# Antibody substitutions against UPF0102 protein BGO92_15420

The target, from Rhodospirillales: MSERSRTGKRAETVAAWWLRLKGFAILARGWSSRRGSGAGEIDIVARRGNLLAFVEVKARADQESAAHALRPAQRSRISRGAQAFVAAHPHLQRCAMRFDVILVSPGRWPCHISDAWRMDA

The starting antibody Fv: VH: QVQLQESGPGLVKPSETLSLTCAVSGHSISGGYLWGWIRQPPGRGLEWIGSIYYTGKTFTNPSLKSRATISVDTSKNQFSLKLNSVTAADTAVYYCARMNIYIPYFEYWGQGTLVTVSS VL: DIQLTQSPSFLSASVGDRVTIICRASQGISDDLAWYQQKPGKAPKLLIYAASNLQSGVPSRFSGSGSGTEFTLTISSLQPEDFATYYCQQVYALPLTFGQGTKVEIK

Predicted complex (target, then binder):
Amino acid sequence: MSERSRTGKRAETVAAWWLRLKGFAILARGWSSRRGSGAGEIDIVARRGNLLAFVEVKARADQESAAHALRPAQRSRISRGAQAFVAAHPHLQRCAMRFDVILVSPGRWPCHISDAWRMDA
Amino acid sequence: QVQLQESGPGLVKPSETLSLTCAVSGHSISGGYLWGWIRQPPGRGLEWIGSIYYTGKTFTNPSLKSRATISVDTSKNQFSLKLNSVTAADTAVYYCARMNIYIPYFEYWGQGTLVTVSS
Amino acid sequence: DIQLTQSPSFLSASVGDRVTIICRASQGISDDLAWYQQKPGKAPKLLIYAASNLQSGVPSRFSGSGSGTEFTLTISSLQPEDFATYYCQQVYALPLTFGQGTKVEIK
Repeated sequence: MSERSRTGKRAETVAAWWLRLKGFAILARGWSSRRGSGAGEIDIVARRGNLLAFVEVKARADQESAAHALRPAQRSRISRGAQAFVAAHPHLQRCAMRFDVILVSPGRWPCHISDAWRMDA
Repeated sequence: QVQLQESGPGLVKPSETLSLTCAVSGHSISGGYLWGWIRQPPGRGLEWIGSIYYTGKTFTNPSLKSRATISVDTSKNQFSLKLNSVTAADTAVYYCARMNIYIPYFEYWGQGTLVTVSS
Repeated sequence: DIQLTQSPSFLSASVGDRVTIICRASQGISDDLAWYQQKPGKAPKLLIYAASNLQSGVPSRFSGSGSGTEFTLTISSLQPEDFATYYCQQVYALPLTFGQGTKVEIK
């Protein structure tokens, strides 16, 4: 349990560096709106030009729950969180929003799944 | 074992360019590592100058971005720092160091080299 | 930029004392903090990474704790070789920043 928790925290730090290497600026980590509007915490918010990526980070020990296995409720919470983030940062309202997943495991290159899901219409 | 060694002139005139090279031995510069430059003025604290990935991607402290250039030469297993337009405020011990992206802390450091900017 | 402020800046202690050094961050930085030891004329040496993980080869009398904005380095029983300056460093955001240092002198 403690090892999994530490692996998850380390995975976010690794993912942030991987995003920086790809030219992203990290705008926020562990971001949440103040209230329980159903908005979920966003692991990483990153920007590259006009692209605003909302990134979920997973340790590879959970590979059976790959990106396609993210539950609809979790996707919905993150999407509402992204809307709240943009509402709180008006200068970003014209950016194209994208939802990504990064899979991290020790000793292996991160796997970055761009555009892993889309916000409901 | 991984060893890092700074080299370059120890004395630089004001307004000229400080130029340092870090030679890496015992391990390839390629891979999941960031190669950093950190400086320490005499009797003062540590300042991160910047870091470079072996592909050439750099990250530079905004306070030095206009003057600092970090480069890498994978064929020589070396990376370098150039700092333009130096003043007495740039007098410091300059360290090179390695950060493992998977444990992103500077775990290996060179011995450091003092660079004095003479007035 | 994330500022790290160490307390105290200087302390004097006897061999065998328990020593505590605090690092405070200007914003939450999760567990993304390291502690370094630097002896005069030497490069910094990594002691603690990710707030609480002891680096290989570091004596077990060193420990780290904390998260978010407040972090602690503890030396459970100070030894003569622990006379040094100690720095915290964050890797949460760029630019990477260090605390101002804590100089530990043995009485």

Numbering is sequential along each chain. All structures and changes in binding here are predictions, not measurements.

The site centres on a target helix, with hydrophobic V14, W17 and L21 among basic K9, R10 and R20. Target R29 lies on a nearby strand, and R108 and W109 in a loop. Each round modifies the reference, the best design so far.

## Round 1: heavy-chain F59L/Y102N, light-chain N53S

Our model estimates that these substitutions boost binding. Light-chain S53 hydrogen-bonds to target R10, which asparagine only grazed. Heavy-chain L59 keeps target W17 but releases R20 and L21, while heavy-chain N102 gives up tyrosine's packing and hydrogen bonds at the target loop. Heavy-chain L34 now reaches target L21, and light-chain L96 reaches W17, so better seating on the helix may outweigh the losses. This variant becomes the reference.

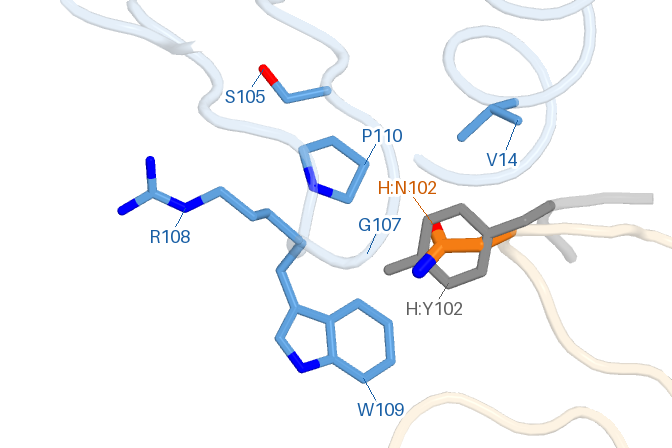
Heavy-chain Y102N near target V14, R108 and W109, with the old side chain gray, the new orange and the target blue. Only one of the repeated predictions is pictured each time, with dashes for its possible hydrogen bonds; the description keeps to bonds found in a majority of the models.

## Round 2: heavy-chain L59G, light-chain S30G

The sequence containing both glycines is predicted to bind far more loosely, and no reliable pose emerges. Light-chain S30 only brushed target K9, so losing heavy-chain L59's packing against target W17 seems the likelier cause.

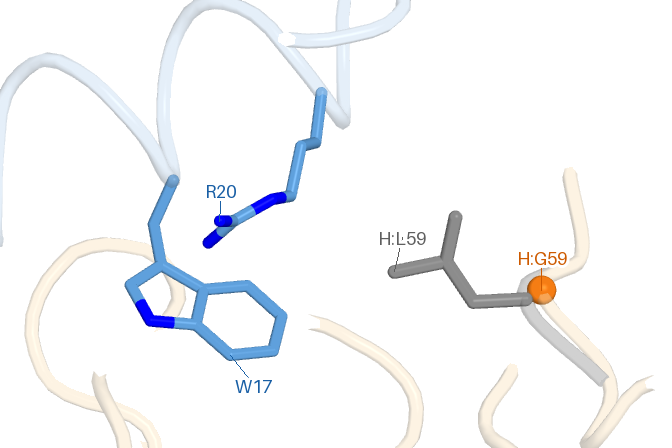
Heavy-chain L59G, overlaid on the reference pose, near target W17 and R20.

## Round 3: heavy-chain Y33V, light-chain D32Y

This pair sharply weakens predicted binding, leaving the pose uncertain. Light-chain D32 hydrogen-bonded to target T13 and formed a salt bridge with R29, which neutral tyrosine cannot reproduce. Heavy-chain Y33 made no steady contact but may support its own loop.

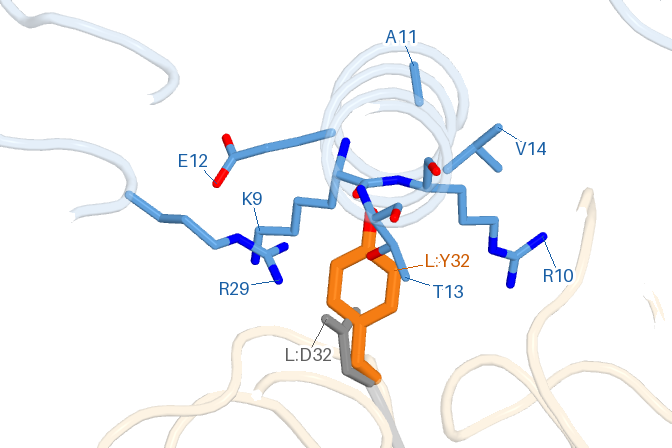
Light-chain D32Y, overlaid on the reference pose, near target T13 and R29.

## Round 4: light-chain S30D/Y92F

This variant's affinity is estimated to be lower than the reference's. Light-chain D30 gains a salt bridge to target K9 but approaches target E12, whose like charge may cancel the benefit. Light-chain F92 preserves tyrosine's packing on target R29.

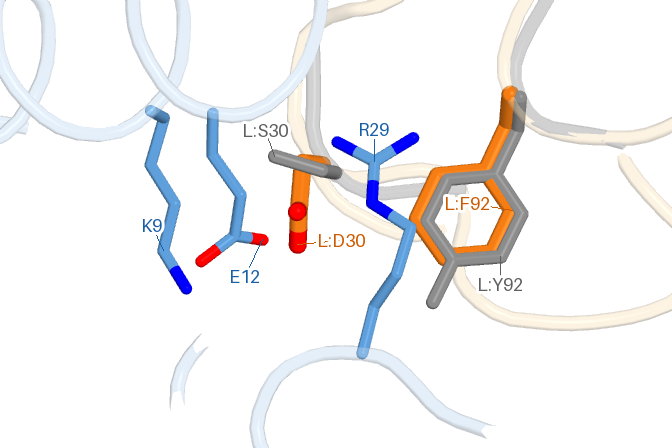
Light-chain S30D/Y92F near target K9, E12 and R29.

## Round 5: heavy-chain K57R/I103Q

Our model estimates that these substitutions improve binding. Heavy-chain K57 merely skimmed the target, whereas arginine's longer, branched tip hydrogen-bonds to the backbone of target R20. Neither residue at heavy-chain 103 makes steady contact, although neighbouring P104 now packs against target T13. Both substitutions enter the reference.

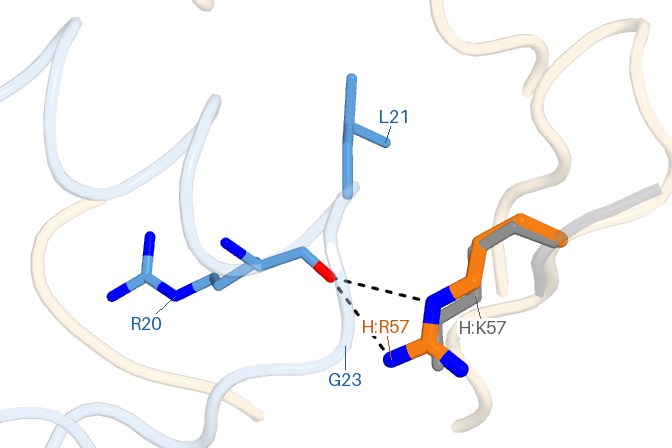
Heavy-chain K57R near target R20, L21 and G23.

## Round 6: light-chain S53D/V91Y

The sequence containing this pair is predicted to bind much more loosely. Light-chain D53 turns the hydrogen bond with target R10 into a salt bridge, and light-chain Y91 adds packing on target T13. However, heavy-chain L34 loses target W17 and L21, and heavy-chain Y53 loses L21. The bulky new ring may unseat this hydrophobic core.

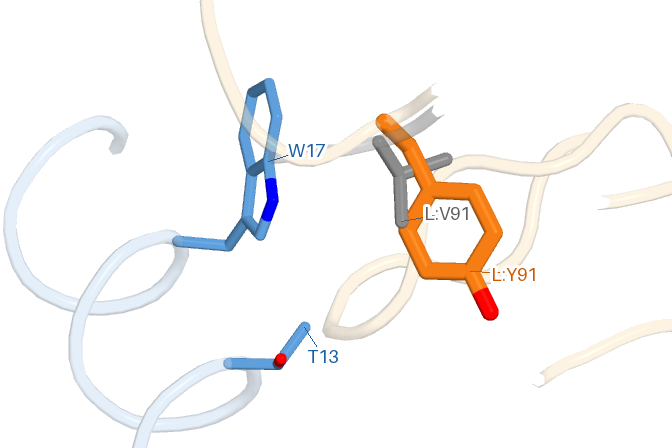
Light-chain V91Y near target T13 and W17.

## Round 7: heavy-chain G31A/M99V

These substitutions greatly weaken predicted binding, and the model finds no dependable pose. Heavy-chain M99 lay against target W17, which the shorter valine may not reach. Heavy-chain G31 only grazed target W109, and the effect of alanine there is not isolated.

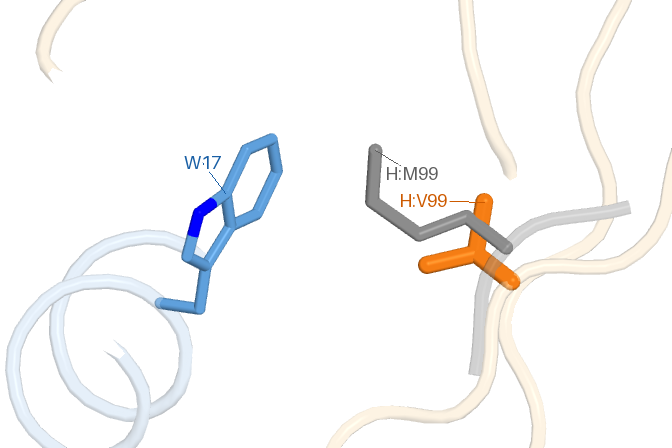
Heavy-chain M99V near target W17.

## Round 8: heavy-chain Y53R/N102W

The estimated affinity of this variant falls below the reference's. Heavy-chain W102 packs against target R108, W109 and P110, which asparagine scarcely met. Heavy-chain R53 retains packing on target L21 and hydrogen-bonds to its backbone. Heavy-chain R57 loses its bond to target R20, perhaps because the two arginines repel, but the contacts do not clearly explain the decline.

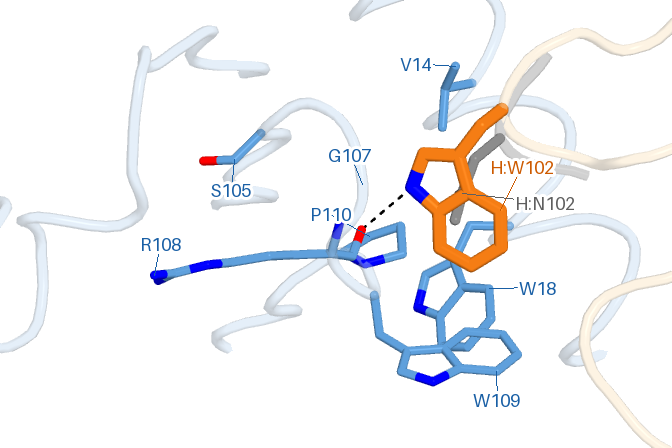
Heavy-chain N102W near target R108, W109 and P110.

## Round 9: light-chain D31N/S53N

Our model estimates that the two asparagines diminish binding. Light-chain N31 still touches target K9 but lacks the charge for a salt bridge. Light-chain N53 loses serine's hydrogen bond to target R10. Either loss could matter on this basic surface.

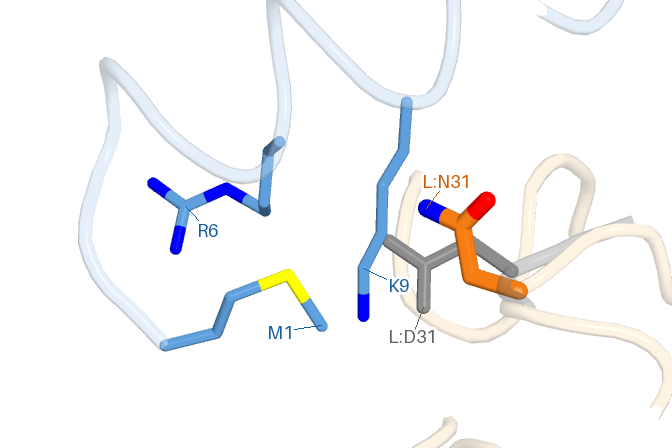
Light-chain D31N near target M1, R6 and K9.

## Round 10: light-chain V91L/L94V

The sequence containing these substitutions is expected to bind more loosely. Light-chain L91 keeps the backbone hydrogen bond to target W17 without adding packing. Shorter light-chain V94 touches W17 but no longer reaches target R20, which also loses its bond from heavy-chain R57. A looser hold on R20 plausibly explains the result.

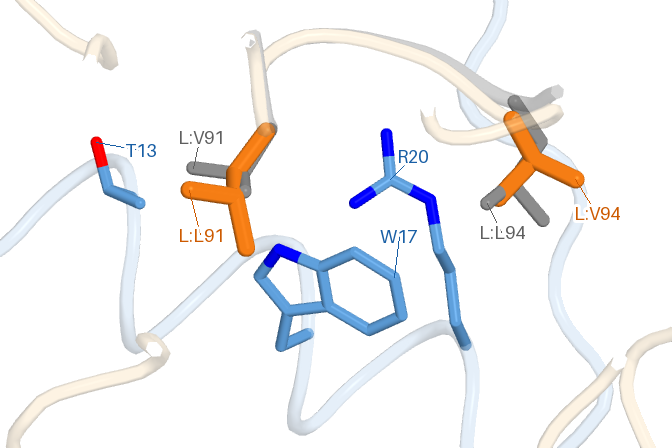
Light-chain V91L/L94V near target T13, W17 and R20.

## Round 11: light-chain A50S/S53T/L96K

Together these substitutions severely weaken predicted binding, with no trustworthy pose. Light-chain A50 and S53 both contacted target R10, and their replacements are modest changes. L96K is more suspect, since it puts a charge where leucine packed against target W17.

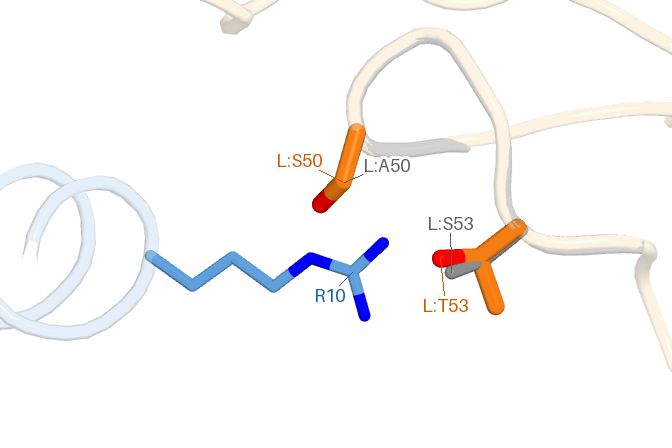
Light-chain A50S/S53T, overlaid on the reference pose, near target R10.

## Round 12: heavy-chain L59F/P104K

This variant's affinity is estimated to be far lower than the reference's, and its pose is unresolved. Heavy-chain L59 packed on target W17, but so did phenylalanine in the starting design. Suspicion therefore falls on P104K, which replaces a rigid ring against target T13 and W17 with a flexible, charged chain.

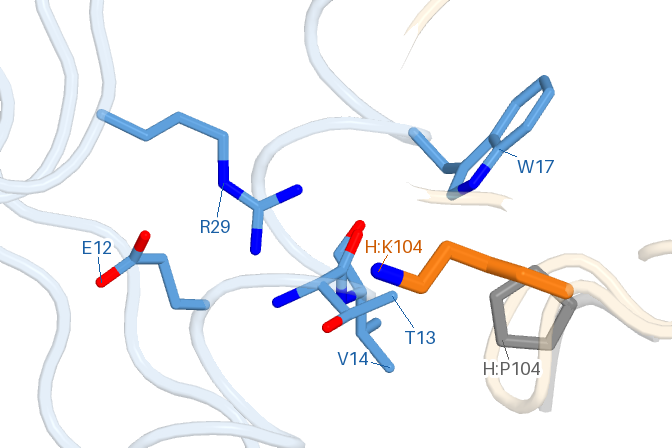
Heavy-chain P104K, overlaid on the reference pose, near target T13 and W17.

## Round 13: heavy-chain G31K, light-chain V91I

Our model estimates that this pair strengthens binding. Heavy-chain K31 packs against target W109, which glycine hardly reached. Light-chain I91 keeps the backbone hydrogen bond to target W17 and adds packing there. Isoleucine retains valine's branching with one extra carbon, which may suit the space better than leucine or tyrosine. Both substitutions join the reference.

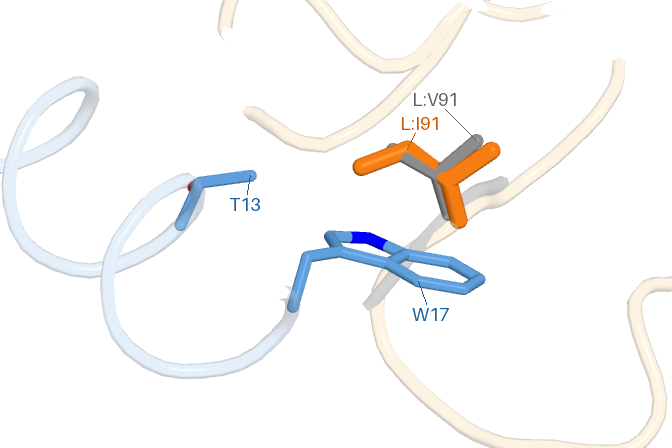
Light-chain V91I near target T13 and W17.

## Round 14: heavy-chain G32K, light-chain Y49W/S53W

The sequence containing all three is predicted to bind less tightly. Heavy-chain K32 gains packing on target W109, while light-chain W49, like tyrosine, only skims target R10. Light-chain W53 trades the hydrogen bond to R10 for packing on target R6, and light-chain A50 loses R10 too. The new packing apparently fails to compensate.

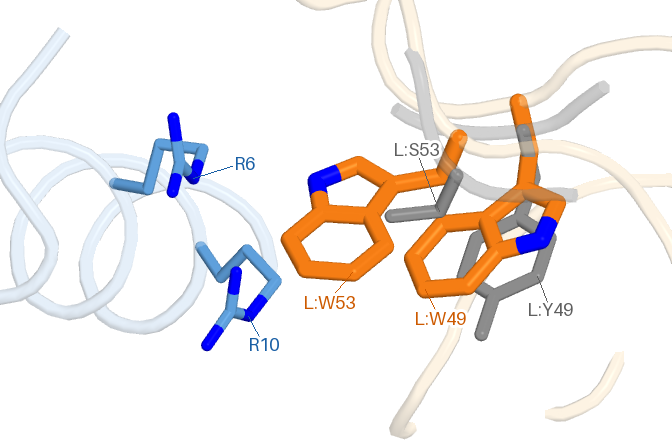
Light-chain Y49W/S53W near target R6 and R10.

## Round 15: heavy-chain G32V, light-chain D31R/D32G

These substitutions drastically weaken predicted binding and yield no convincing pose. The light-chain changes remove the aspartates paired with target K9 and R29 and bring a positive charge toward K9, probably the main cost. Valine may also strain the loop at heavy-chain G32, which only brushed target W109.

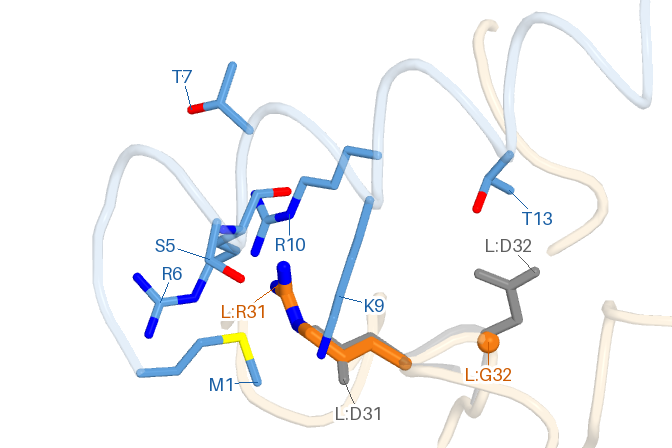
Light-chain D31R/D32G, overlaid on the reference pose, near target K9, R10 and T13.

## Round 16: heavy-chain K31N/R57K, light-chain Y49N

This variant's affinity is estimated to be close to the reference's. Heavy-chain N31 packs on target W109 as lysine did, suggesting that charge is unnecessary there. Heavy-chain R57, by now resting on target L21, gives way to a lysine that hardly touches it. Light-chain N49 loses a marginal contact with target R10. The reference stands.

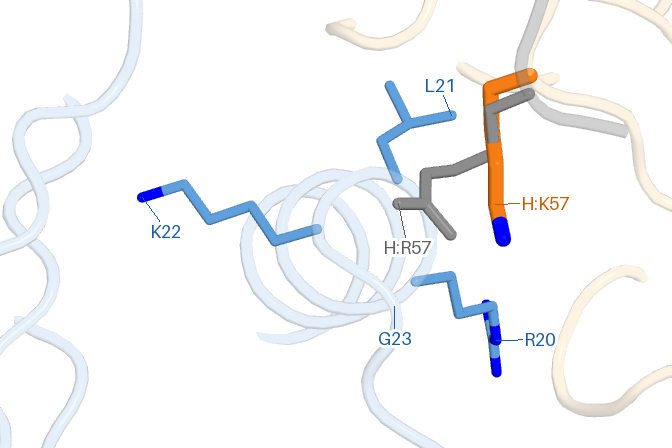
Heavy-chain R57K near target R20, L21 and G23.

## The final design

The best design, from round 13, carries heavy-chain G31K/K57R/F59L/Y102N/I103Q and light-chain N53S/V91I. It has a confidently modelled interface and is predicted to bind far better than the starting antibody.

Its sequence: VH: QVQLQESGPGLVKPSETLSLTCAVSGHSISKGYLWGWIRQPPGRGLEWIGSIYYTGRTLTNPSLKSRATISVDTSKNQFSLKLNSVTAADTAVYYCARMNINQPYFEYWGQGTLVTVSS VL: DIQLTQSPSFLSASVGDRVTIICRASQGISDDLAWYQQKPGKAPKLLIYAASSLQSGVPSRFSGSGSGTEFTLTISSLQPEDFATYYCQQIYALPLTFGQGTKVEIK

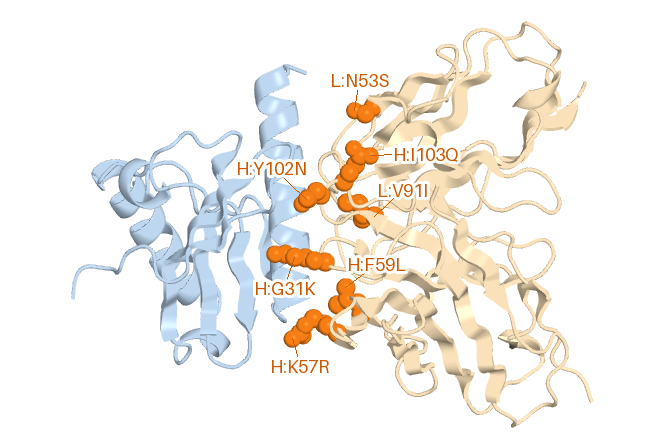
The final complex, with the target pale blue, the binder pale orange and side chains that differ from the start as orange spheres.

## What the target wants

Because substitutions came in groups, individual roles remain inferences. The predictions favor a close hydrophobic fit around target W17, supplied by heavy-chain L34, M99, I101 and P104 and light-chain I91, L94 and L96. Heavy-chain L34, Y53 and I101 cover target L21.

Around this core, they favor aspartates at light-chain 31 and 32 for target K9 and R29, a small serine at light-chain 53 for target R10, and leucine's reach at light-chain 94 for target R20. Lysine or asparagine at heavy-chain 31 can meet target W109.

They disfavor shortened or charged side chains against W17, a bulky ring at light-chain 91, and loss of the two aspartates. Extra salt bridges or peripheral packing appear not to repay a disturbed fit on the target helix.